Interviewer: What surface of the target does the binder cover?

Designer: A helix and the neighbouring strand edge of an ACT domain-containing protein from Pelorhabdus rhamnosifermentans, plus the loop joining them. The binder's first helix lies against the target's helix, and its sixth strand pairs with that edge. All structures and binding changes here are computational predictions, not observations.

Interviewer: The target sequence is: MKEQLCMIVENQPNVLLRVFRLLARYGLNVDSLSVISTPDRRLLEITLIAEEESVNQQLVKMLHKLIEVVEVKLTGNQVFQKI

The starting binder, our first baseline, is: MSKTKTIKLPGGDTITVSYSDDGTAPVEVKSPVKKDVSNMEILTAILENLEDEFESEEKVYAVAVVEQNGKTYRITIVHDKKKGKLTFKSEELN

In silico complex, binder last:
């Protein structure tokens, strides 16, 4: 079963690699991924489709600890914003 | 037009990534992978090794064909700098 993870991150140097390295550390099995800059170029919208068992609340909590991460949303879960 | 780069994965396996910057489809090269490496780990390794190409070229089309555990996957990455868009897809072939 597939699940969608959406996140919004600040468009800072090397932010994509930092996010992707964290996702890779958790062994995420991704079918597809897209990254789109917002019109103001200050944010990146990352959307990925992965196997449901590899996407969980622990991963969401770890993503929120990254300084550039603004928002993380799972399908059917509450949106968590960085405090 | 079609260029290749050999990329080292976590665990020591290597894969060949074919890429182009002229809008043509790269020539696919199949690489065996012995270790259990996730698609996210492969994507991350490709981005790390093609960082200069993704930064310098308007559009980059990259393909790796990976054989792992008796299954073959086509991994496709397209970066369009003008549109500010990067896409990744992993597609099982058998």
């Amino acid at each position: 079963m597939k699940e969608q993870l959406c996140m919004i991150v600040e468009n800072q140097p090397n932010v994509l690699l930092r996010v992707f390295r964290l996702l890779a550390r958790y062994g995420l099995n991704v079918d597809s991924l897209s990254v789109i800059s917002t019109p103001d170029r200050r944010l990146l919208e990352i959307t990925l489709i992965a196997e449901e068992e590899s996407v969980n609340q622990q991963l969401v909590k770890m993503l929120h600890k990254l300084i550039e991460v603004v928002e993380v949303k799972l399908t059917g879960n509450q949106v968590f914003q960085k405090i | 037009m079609s260029k290749t780069k050999t990329i080292k994965l976590p665990g020591g396996d290597t894969i060949t990534v074919s890429y182009s910057d002229d809008g043509t489809a790269p020539v696919e090269v199949k690489s065996p992978v012995k270790k259990d490496v996730s698609n996210m780990e492969i994507l991350t390794a490709i981005l790390e090794n093609l960082e200069d190409e993704f930064e310098s070229e308007e559009k980059v089309y990259a393909v790796a064909v990976v054989e792992q555990n008796g299954k073959t996957y086509r991994i496709t990455i397209v970066h369009d700098k003008k549109k500010g868009k990067l896409t990744f897809k992993s597609e099982e072939l058998n």

What do valine in place of the binder's Glu48 and arginine in place of Lys81 do to the interaction?

Designer: Nothing notable is predicted, so the baseline stays. In the binder's helix, valine keeps touching the target's Leu17 but gives up the salt bridge to Arg21, which seems dispensable here. Loop residue 81 only grazes the target's Arg41 either way.

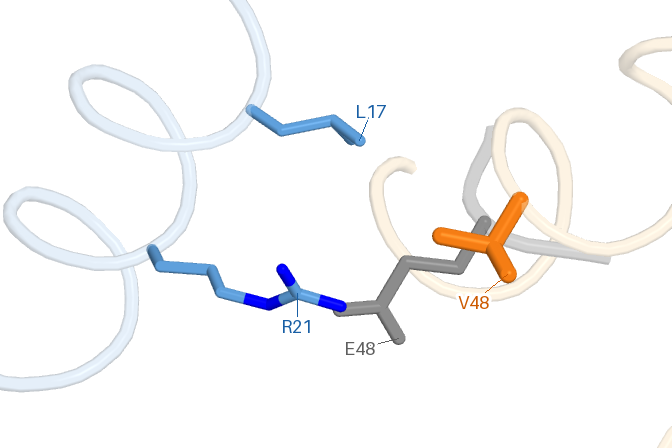
Valine in place of Glu48 near Leu17 and Arg21, with the old side chain gray, the new one orange and target residues blue. Each close-up shows one of several predicted models, with close polar atoms joined by dashes; a bond that most other predictions lack is treated as absent in the text.

Interviewer: Does a variant with leucine in place of Lys30, serine in place of Asn39 and lysine in place of Glu41 outperform the baseline?

Designer: It is predicted to, and becomes the baseline. Ser39 keeps a hydrogen bond to the target's Val30 backbone and now has a backbone bond with Asn29, while the binder's Met40 gains one with Leu28. Perhaps serine lets the helix settle closer, but the credit cannot be divided. Residue 41 still touches the target's Ala24; the binder's strand residue 30 has no steady contact.

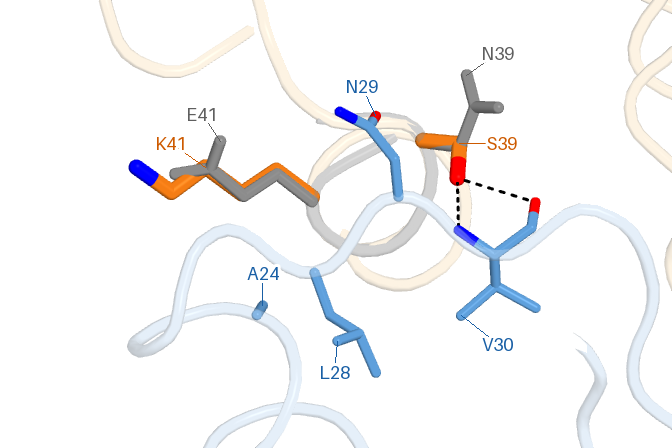
Serine in place of Asn39 and lysine in place of Glu41, with the target's Ala24, Leu28, Asn29 and Val30.

Interviewer: Your verdict on lysine in place of Met40 with valine in place of Leu43?

Designer: A large predicted hindrance, leaving no reliable bound arrangement. Met40 normally nestles among the target's Phe20, Leu23, Ala24, Leu28, Val30 and Leu33, and Leu43 touches Phe20. Burying a charge in that hydrophobic pocket is probably costly, though the shorter valine may contribute.

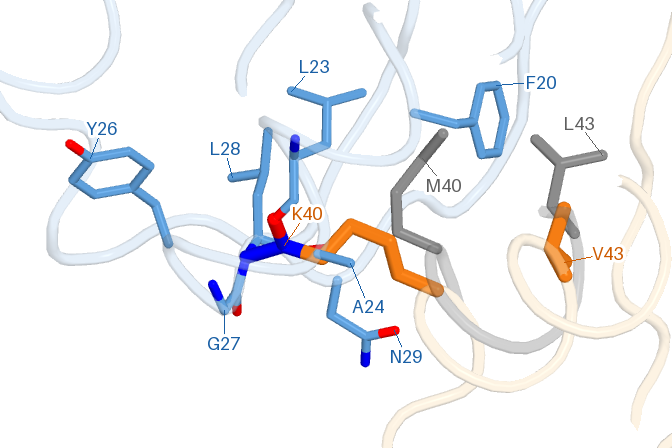
Lysine in place of Met40 and valine in place of Leu43, near the target's Phe20, Leu23, Ala24 and Leu28.

Interviewer: What happens with leucine in place of Ser39 and isoleucine in place of Thr87?

Designer: The modelled interaction loosens sharply. Strand residue Ile87 rests against the target's Ser34, but leucine loses serine's hydrogen bonds. The binder's Ser38 also leaves the target's Gly27, and Met40 leaves Leu28, suggesting a shift in the helix tip.

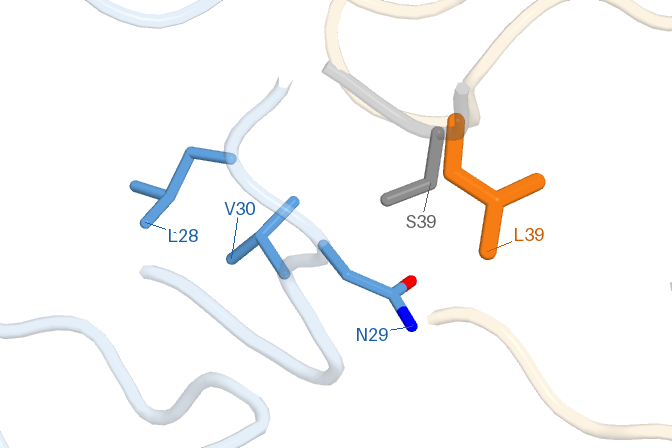
Leucine in place of Ser39, beside the target's Leu28, Asn29 and Val30.

Interviewer: Do tryptophan in place of Met40 and isoleucine in place of Phe88 beat the baseline?

Designer: No, predicted binding is far weaker. Tryptophan reaches the same pocket, but the binder's residues 38, 39 and 41 lose contacts, so its rigid ring may wedge the helix away. On the strand, Ile88 trades the target's Val30 and Ser32 for Phe20. Either edit could be responsible.

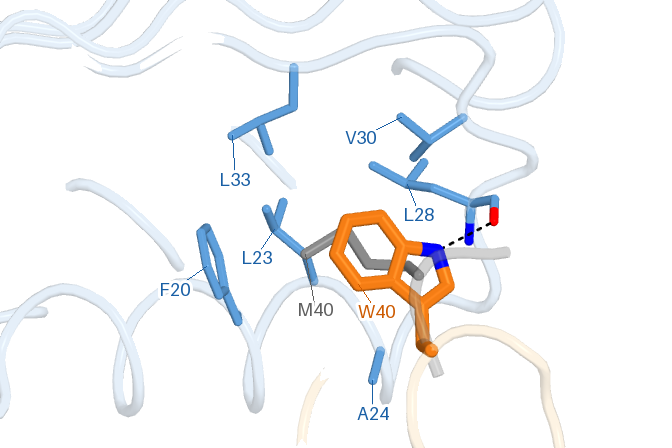
Tryptophan in place of Met40, among the target's Phe20, Leu23, Ala24, Leu28, Val30 and Leu33.

Interviewer: Aspartate in place of Ser39 with lysine in place of Glu48: help, hindrance or neither?

Designer: A major hindrance, by prediction. Aspartate loses the hydrogen bonds to the target's loop, and the helix tip again parts from Gly27 and Leu28. Lys48 puts a positive charge beside the target's Arg21, likely turning attraction into repulsion.

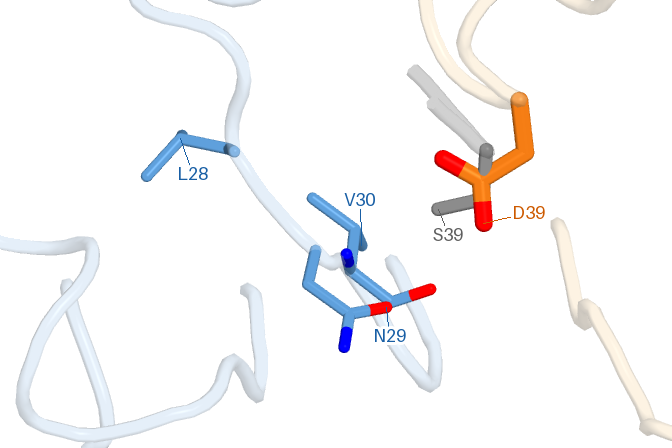
Aspartate in place of Ser39, beside the target's Leu28, Asn29 and Val30.

Interviewer: Say what methionine in place of Ser39 and threonine in place of Lys85 do.

Designer: They loosen the predicted interaction. Strand residue 85 touches the target's Ile36 either way. Methionine only brushes Val30, losing serine's hydrogen bonds, and the neighbouring contacts with Gly27 and Leu28 go too, so position 39 is the likelier cause.

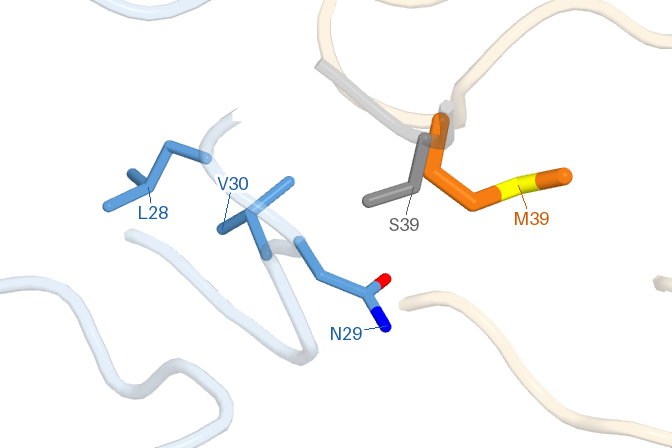
Methionine in place of Ser39, beside the target's Leu28, Asn29 and Val30.

Interviewer: Is the variant with phenylalanine in place of Leu43 and tryptophan in place of Phe88 stronger?

Designer: It is expected to be much weaker. Phe43 still meets the target's Phe20, and Trp88 keeps Val30 and Leu33 while losing Ser32. The helix tip loses its backbone bonds with Asn29 and Leu28, possibly because the enlarged side chains crowd the interface together.

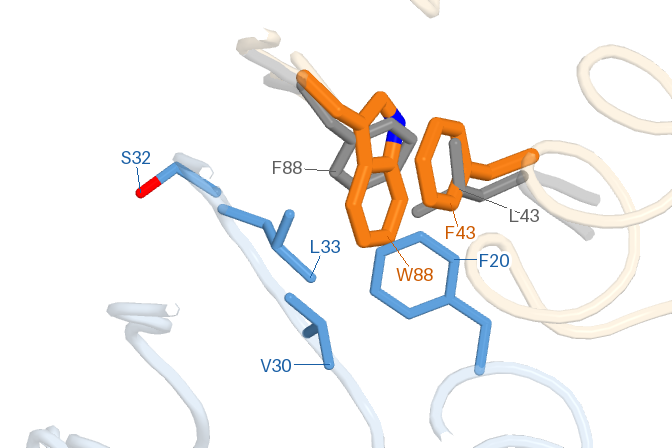
Tryptophan in place of Phe88 and phenylalanine in place of Leu43, with the target's Phe20, Val30, Ser32 and Leu33.

Interviewer: How do you judge isoleucine in place of Glu57 with valine in place of Ala62?

Designer: A predicted help, and both join the baseline. Neither loop residue 57 nor strand residue 62 steadily touches the target. Elsewhere, the binder's Lys81 gains a backbone bond with the target's Arg41, and Leu86 packs against Val35. Valine suits strands and might steady the fold, but any effect appears indirect.

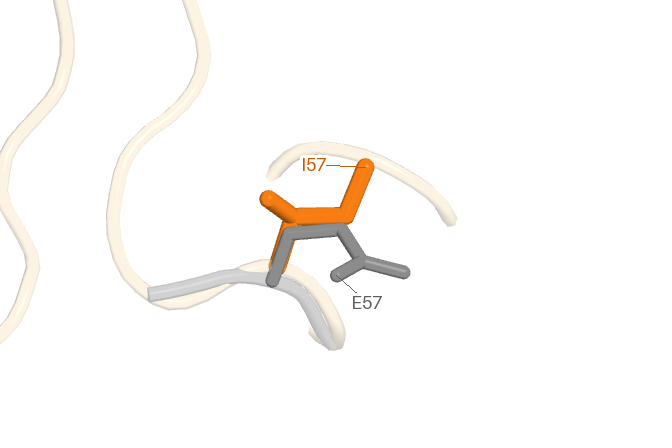
Isoleucine in place of Glu57, with no target residue close enough to draw.

Interviewer: What comes of leucine in place of the binder's Val33 and asparagine in place of Ser90?

Designer: The modelled interaction holds, and the baseline stays. Loop residue 33 has no steady target contact. Strand residue 90 pairs with the target's Asp31 through backbone atoms, which asparagine supplies just as serine does.

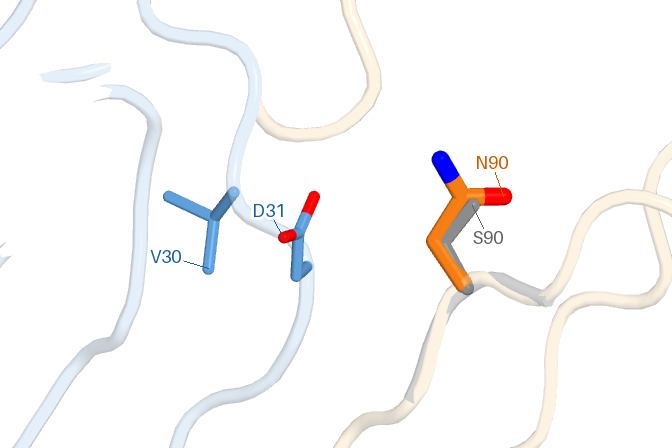
Asparagine in place of Ser90, beside the target's Val30 and Asp31.

Interviewer: Does lysine in place of Asn69, again with asparagine in place of Ser90, outperform the baseline?

Designer: Predicted performance is on par, so neither is kept. Loop residue 69 stays off the interface. Asn90 retains the backbone bond and also leans against the target's Asp31, without evident benefit.

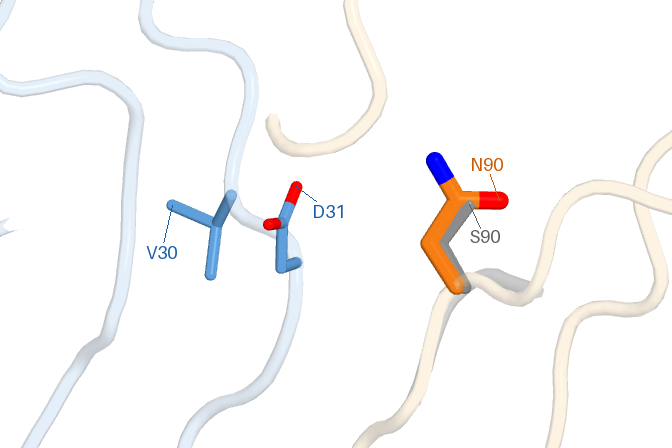
Asparagine in place of Ser90, with the target's Val30 and Asp31.

Interviewer: And your verdict on lysine in place of both Phe88 and Ser90?

Designer: A severe predicted hindrance, with no dependable binding geometry. Phe88 covers the target's Val30 and Leu33, and both positions pair with its strand. Lysine probably suits that nonpolar patch poorly, though the edits are not separated.

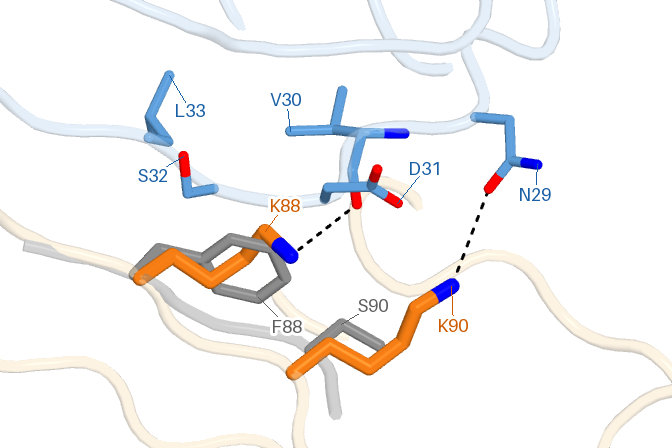
Lysine in place of Phe88 and Ser90, along the target's Asn29 to Leu33.

Interviewer: What do asparagine in place of Ile75 and asparagine in place of Ser90 do?

Designer: They tighten the predicted interaction, giving a new baseline. Asn90 keeps its bond with the target's Asp31. Its earlier pairings were neutral, which points toward Asn75, a strand residue without steady target contact. The binder's Leu43 gains the target's Leu33 and Glu48 gains Leu17, while Phe88 loses Ser32. How Asn75 might cause this is unclear.

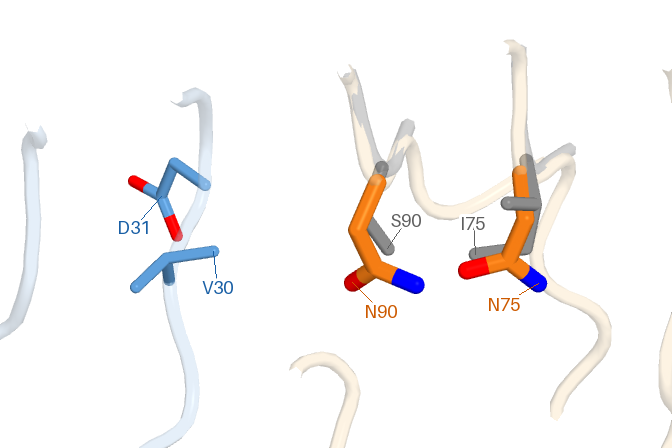
Asparagine in place of Ser90 and Ile75, with the target's Val30 and Asp31.

Interviewer: Do arginine in place of Ser39, glycine in place of Lys81 and tryptophan in place of Thr87 improve on that?

Designer: They fall far short in the prediction. Arginine hydrogen-bonds to the target's loop and forms a salt bridge with Asp31, Trp87 touches Ser34, and residue 81 still just skims Arg41. But Ser38 loses Gly27, and Met40 loses Leu33 and its Leu28 bond. The new contacts may come at the expense of the helix's fit.

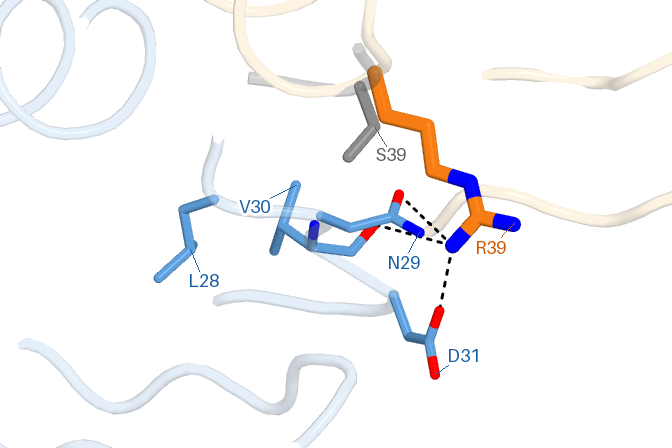
Arginine in place of Ser39, with the target's Leu28, Asn29, Val30 and Asp31.

Interviewer: How would you rate glutamate in place of both Leu47 and Lys82, with isoleucine in place of Thr87?

Designer: A large computed hindrance. In the helix, Glu47 still touches the target's Phe20, but a carboxylate is likely a poor partner for that ring. Loop residue 82 loses its backbone bond with Arg41, and residue 87 remains marginal to the interface.

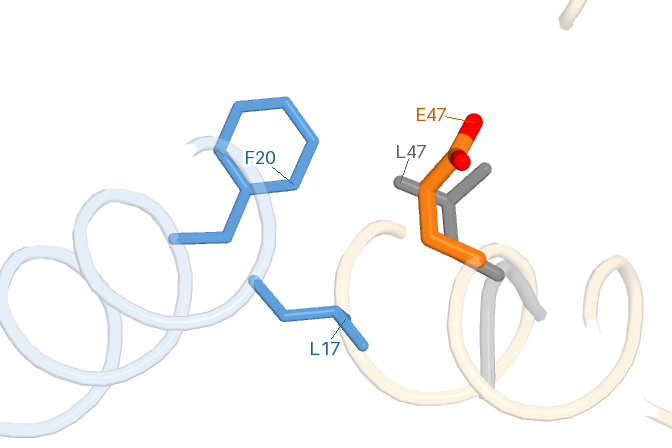
Glutamate in place of Leu47, near the target's Leu17 and Phe20.

Interviewer: Say what arginine in place of Ser39, valine in place of Glu48 and tryptophan in place of Phe88 do.

Designer: Predicted binding drops steeply. Arginine keeps the bond to the target's Val30, but the helix tip loses Gly27 and Leu28. Val48 gives up Arg21, while Trp88 adds Phe20. That valine was tolerated earlier, so the bulkier replacements are more suspect.

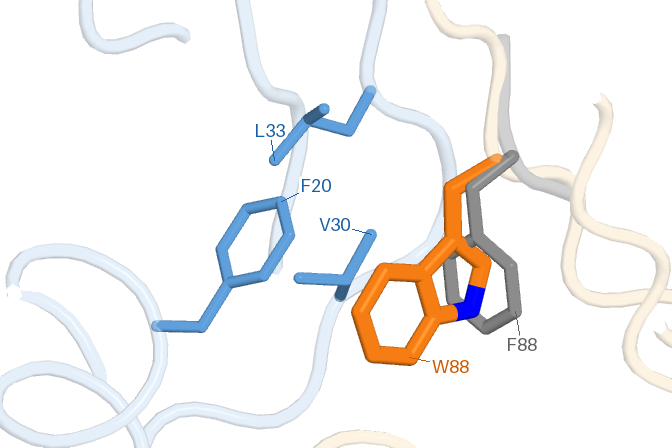
Tryptophan in place of Phe88, with the target's Phe20, Val30 and Leu33.

Interviewer: Do isoleucine in place of Gly84, methionine in place of Leu86 and alanine in place of Phe88 outperform the baseline?

Designer: They are predicted to underperform badly. Strand pairing survives, Ile84 touches the target's Ser37 and Arg41, and Met86 reaches Phe20. However, alanine cannot cover Val30 and Leu33, and the binder's Met40 and Leu43 lose Leu33 too. Backbone pairing alone seems insufficient.

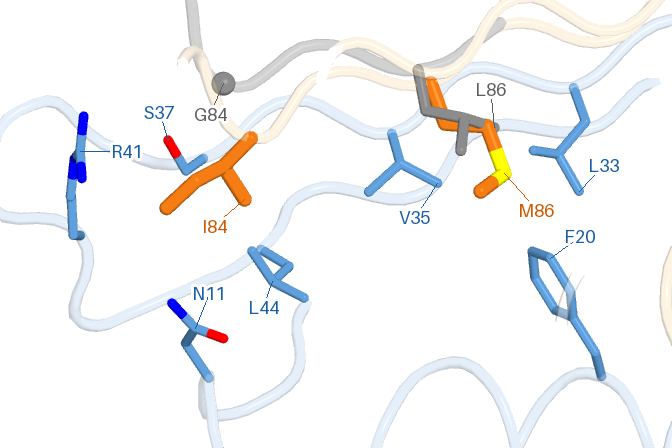
Isoleucine in place of Gly84 and methionine in place of Leu86, near the target's Phe20, Val35, Ser37 and Arg41.

Interviewer: Your verdict on tryptophan in place of Leu43, glutamate in place of Lys82 and phenylalanine in place of Thr87?

Designer: Neither help nor hindrance in the model, so the baseline stands. Trp43 keeps the target's Phe20 and trades Leu33 for Val30 and Ser32, while Phe87 covers Ser32 and Ser34. That packing may offset the lost Gly27 contact and backbone bonds with Leu28 and Arg41. Glu82 being tolerated here makes Glu47 the likelier culprit earlier.

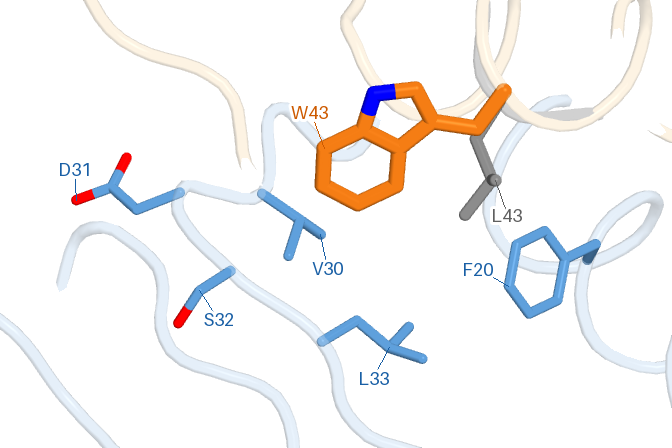
Tryptophan in place of Leu43, with the target's Phe20 and Val30 to Leu33.

Interviewer: What about phenylalanine in place of Leu43 with tyrosine in place of Asn90?

Designer: The predicted interaction loosens greatly. Phe43 keeps the target's Phe20 but loses Leu33. Tyr90 loses the Asp31 backbone bond, and Gly84 loses a bond with Ser37, suggesting strain along the paired strand. Since tryptophan was tolerated at 43, size alone there is an unlikely explanation.

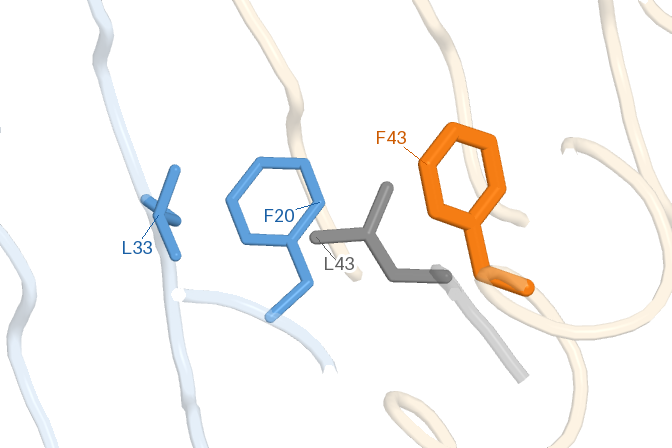
Phenylalanine in place of Leu43, with the target's Phe20 and Leu33.

Interviewer: Which design is best overall?

Designer: The standing baseline, predicted to bind far better than the start. It carries Leu30, Ser39, Lys41, Ile57, Val62, Asn75 and Asn90.

Its sequence is: MSKTKTIKLPGGDTITVSYSDDGTAPVEVLSPVKKDVSSMKILTAILENLEDEFESIEKVYVVAVVEQNGKTYRNTIVHDKKKGKLTFKNEELN

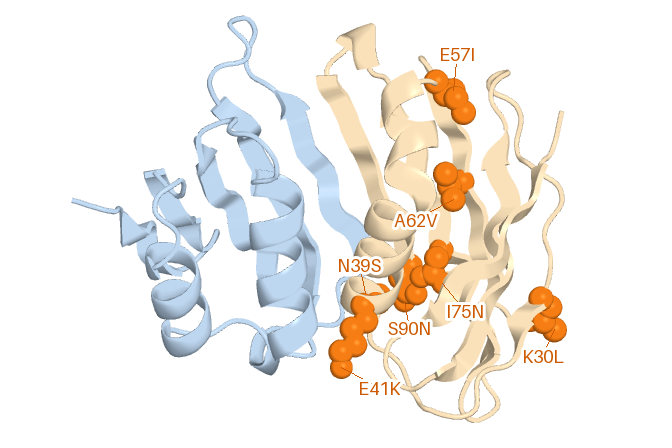
The final complex, with the target pale blue, the binder pale orange and side chains that differ from the start as orange spheres.

Interviewer: What does this target want from a binder?

Designer: The predictions favor hydrophobic cover for the target's Phe20, Val30, Leu33 and their neighbours: flexible methionine at binder position 40, leucine at 43 and 47, and phenylalanine at 88. They favor small, polar serine at 39, hydrogen-bonding to the target's loop, and unbroken backbone pairing through Gly84, Leu86, Phe88 and a modest polar residue at 90. Glu48 complements the target's Arg21, though valine can be tolerated.

They disfavor charges at 40, 47 and 88, positive charge facing Arg21, larger residues at 39, and either enlarging or shrinking Phe88. Those lessons all come from combined edits, so each remains an inference.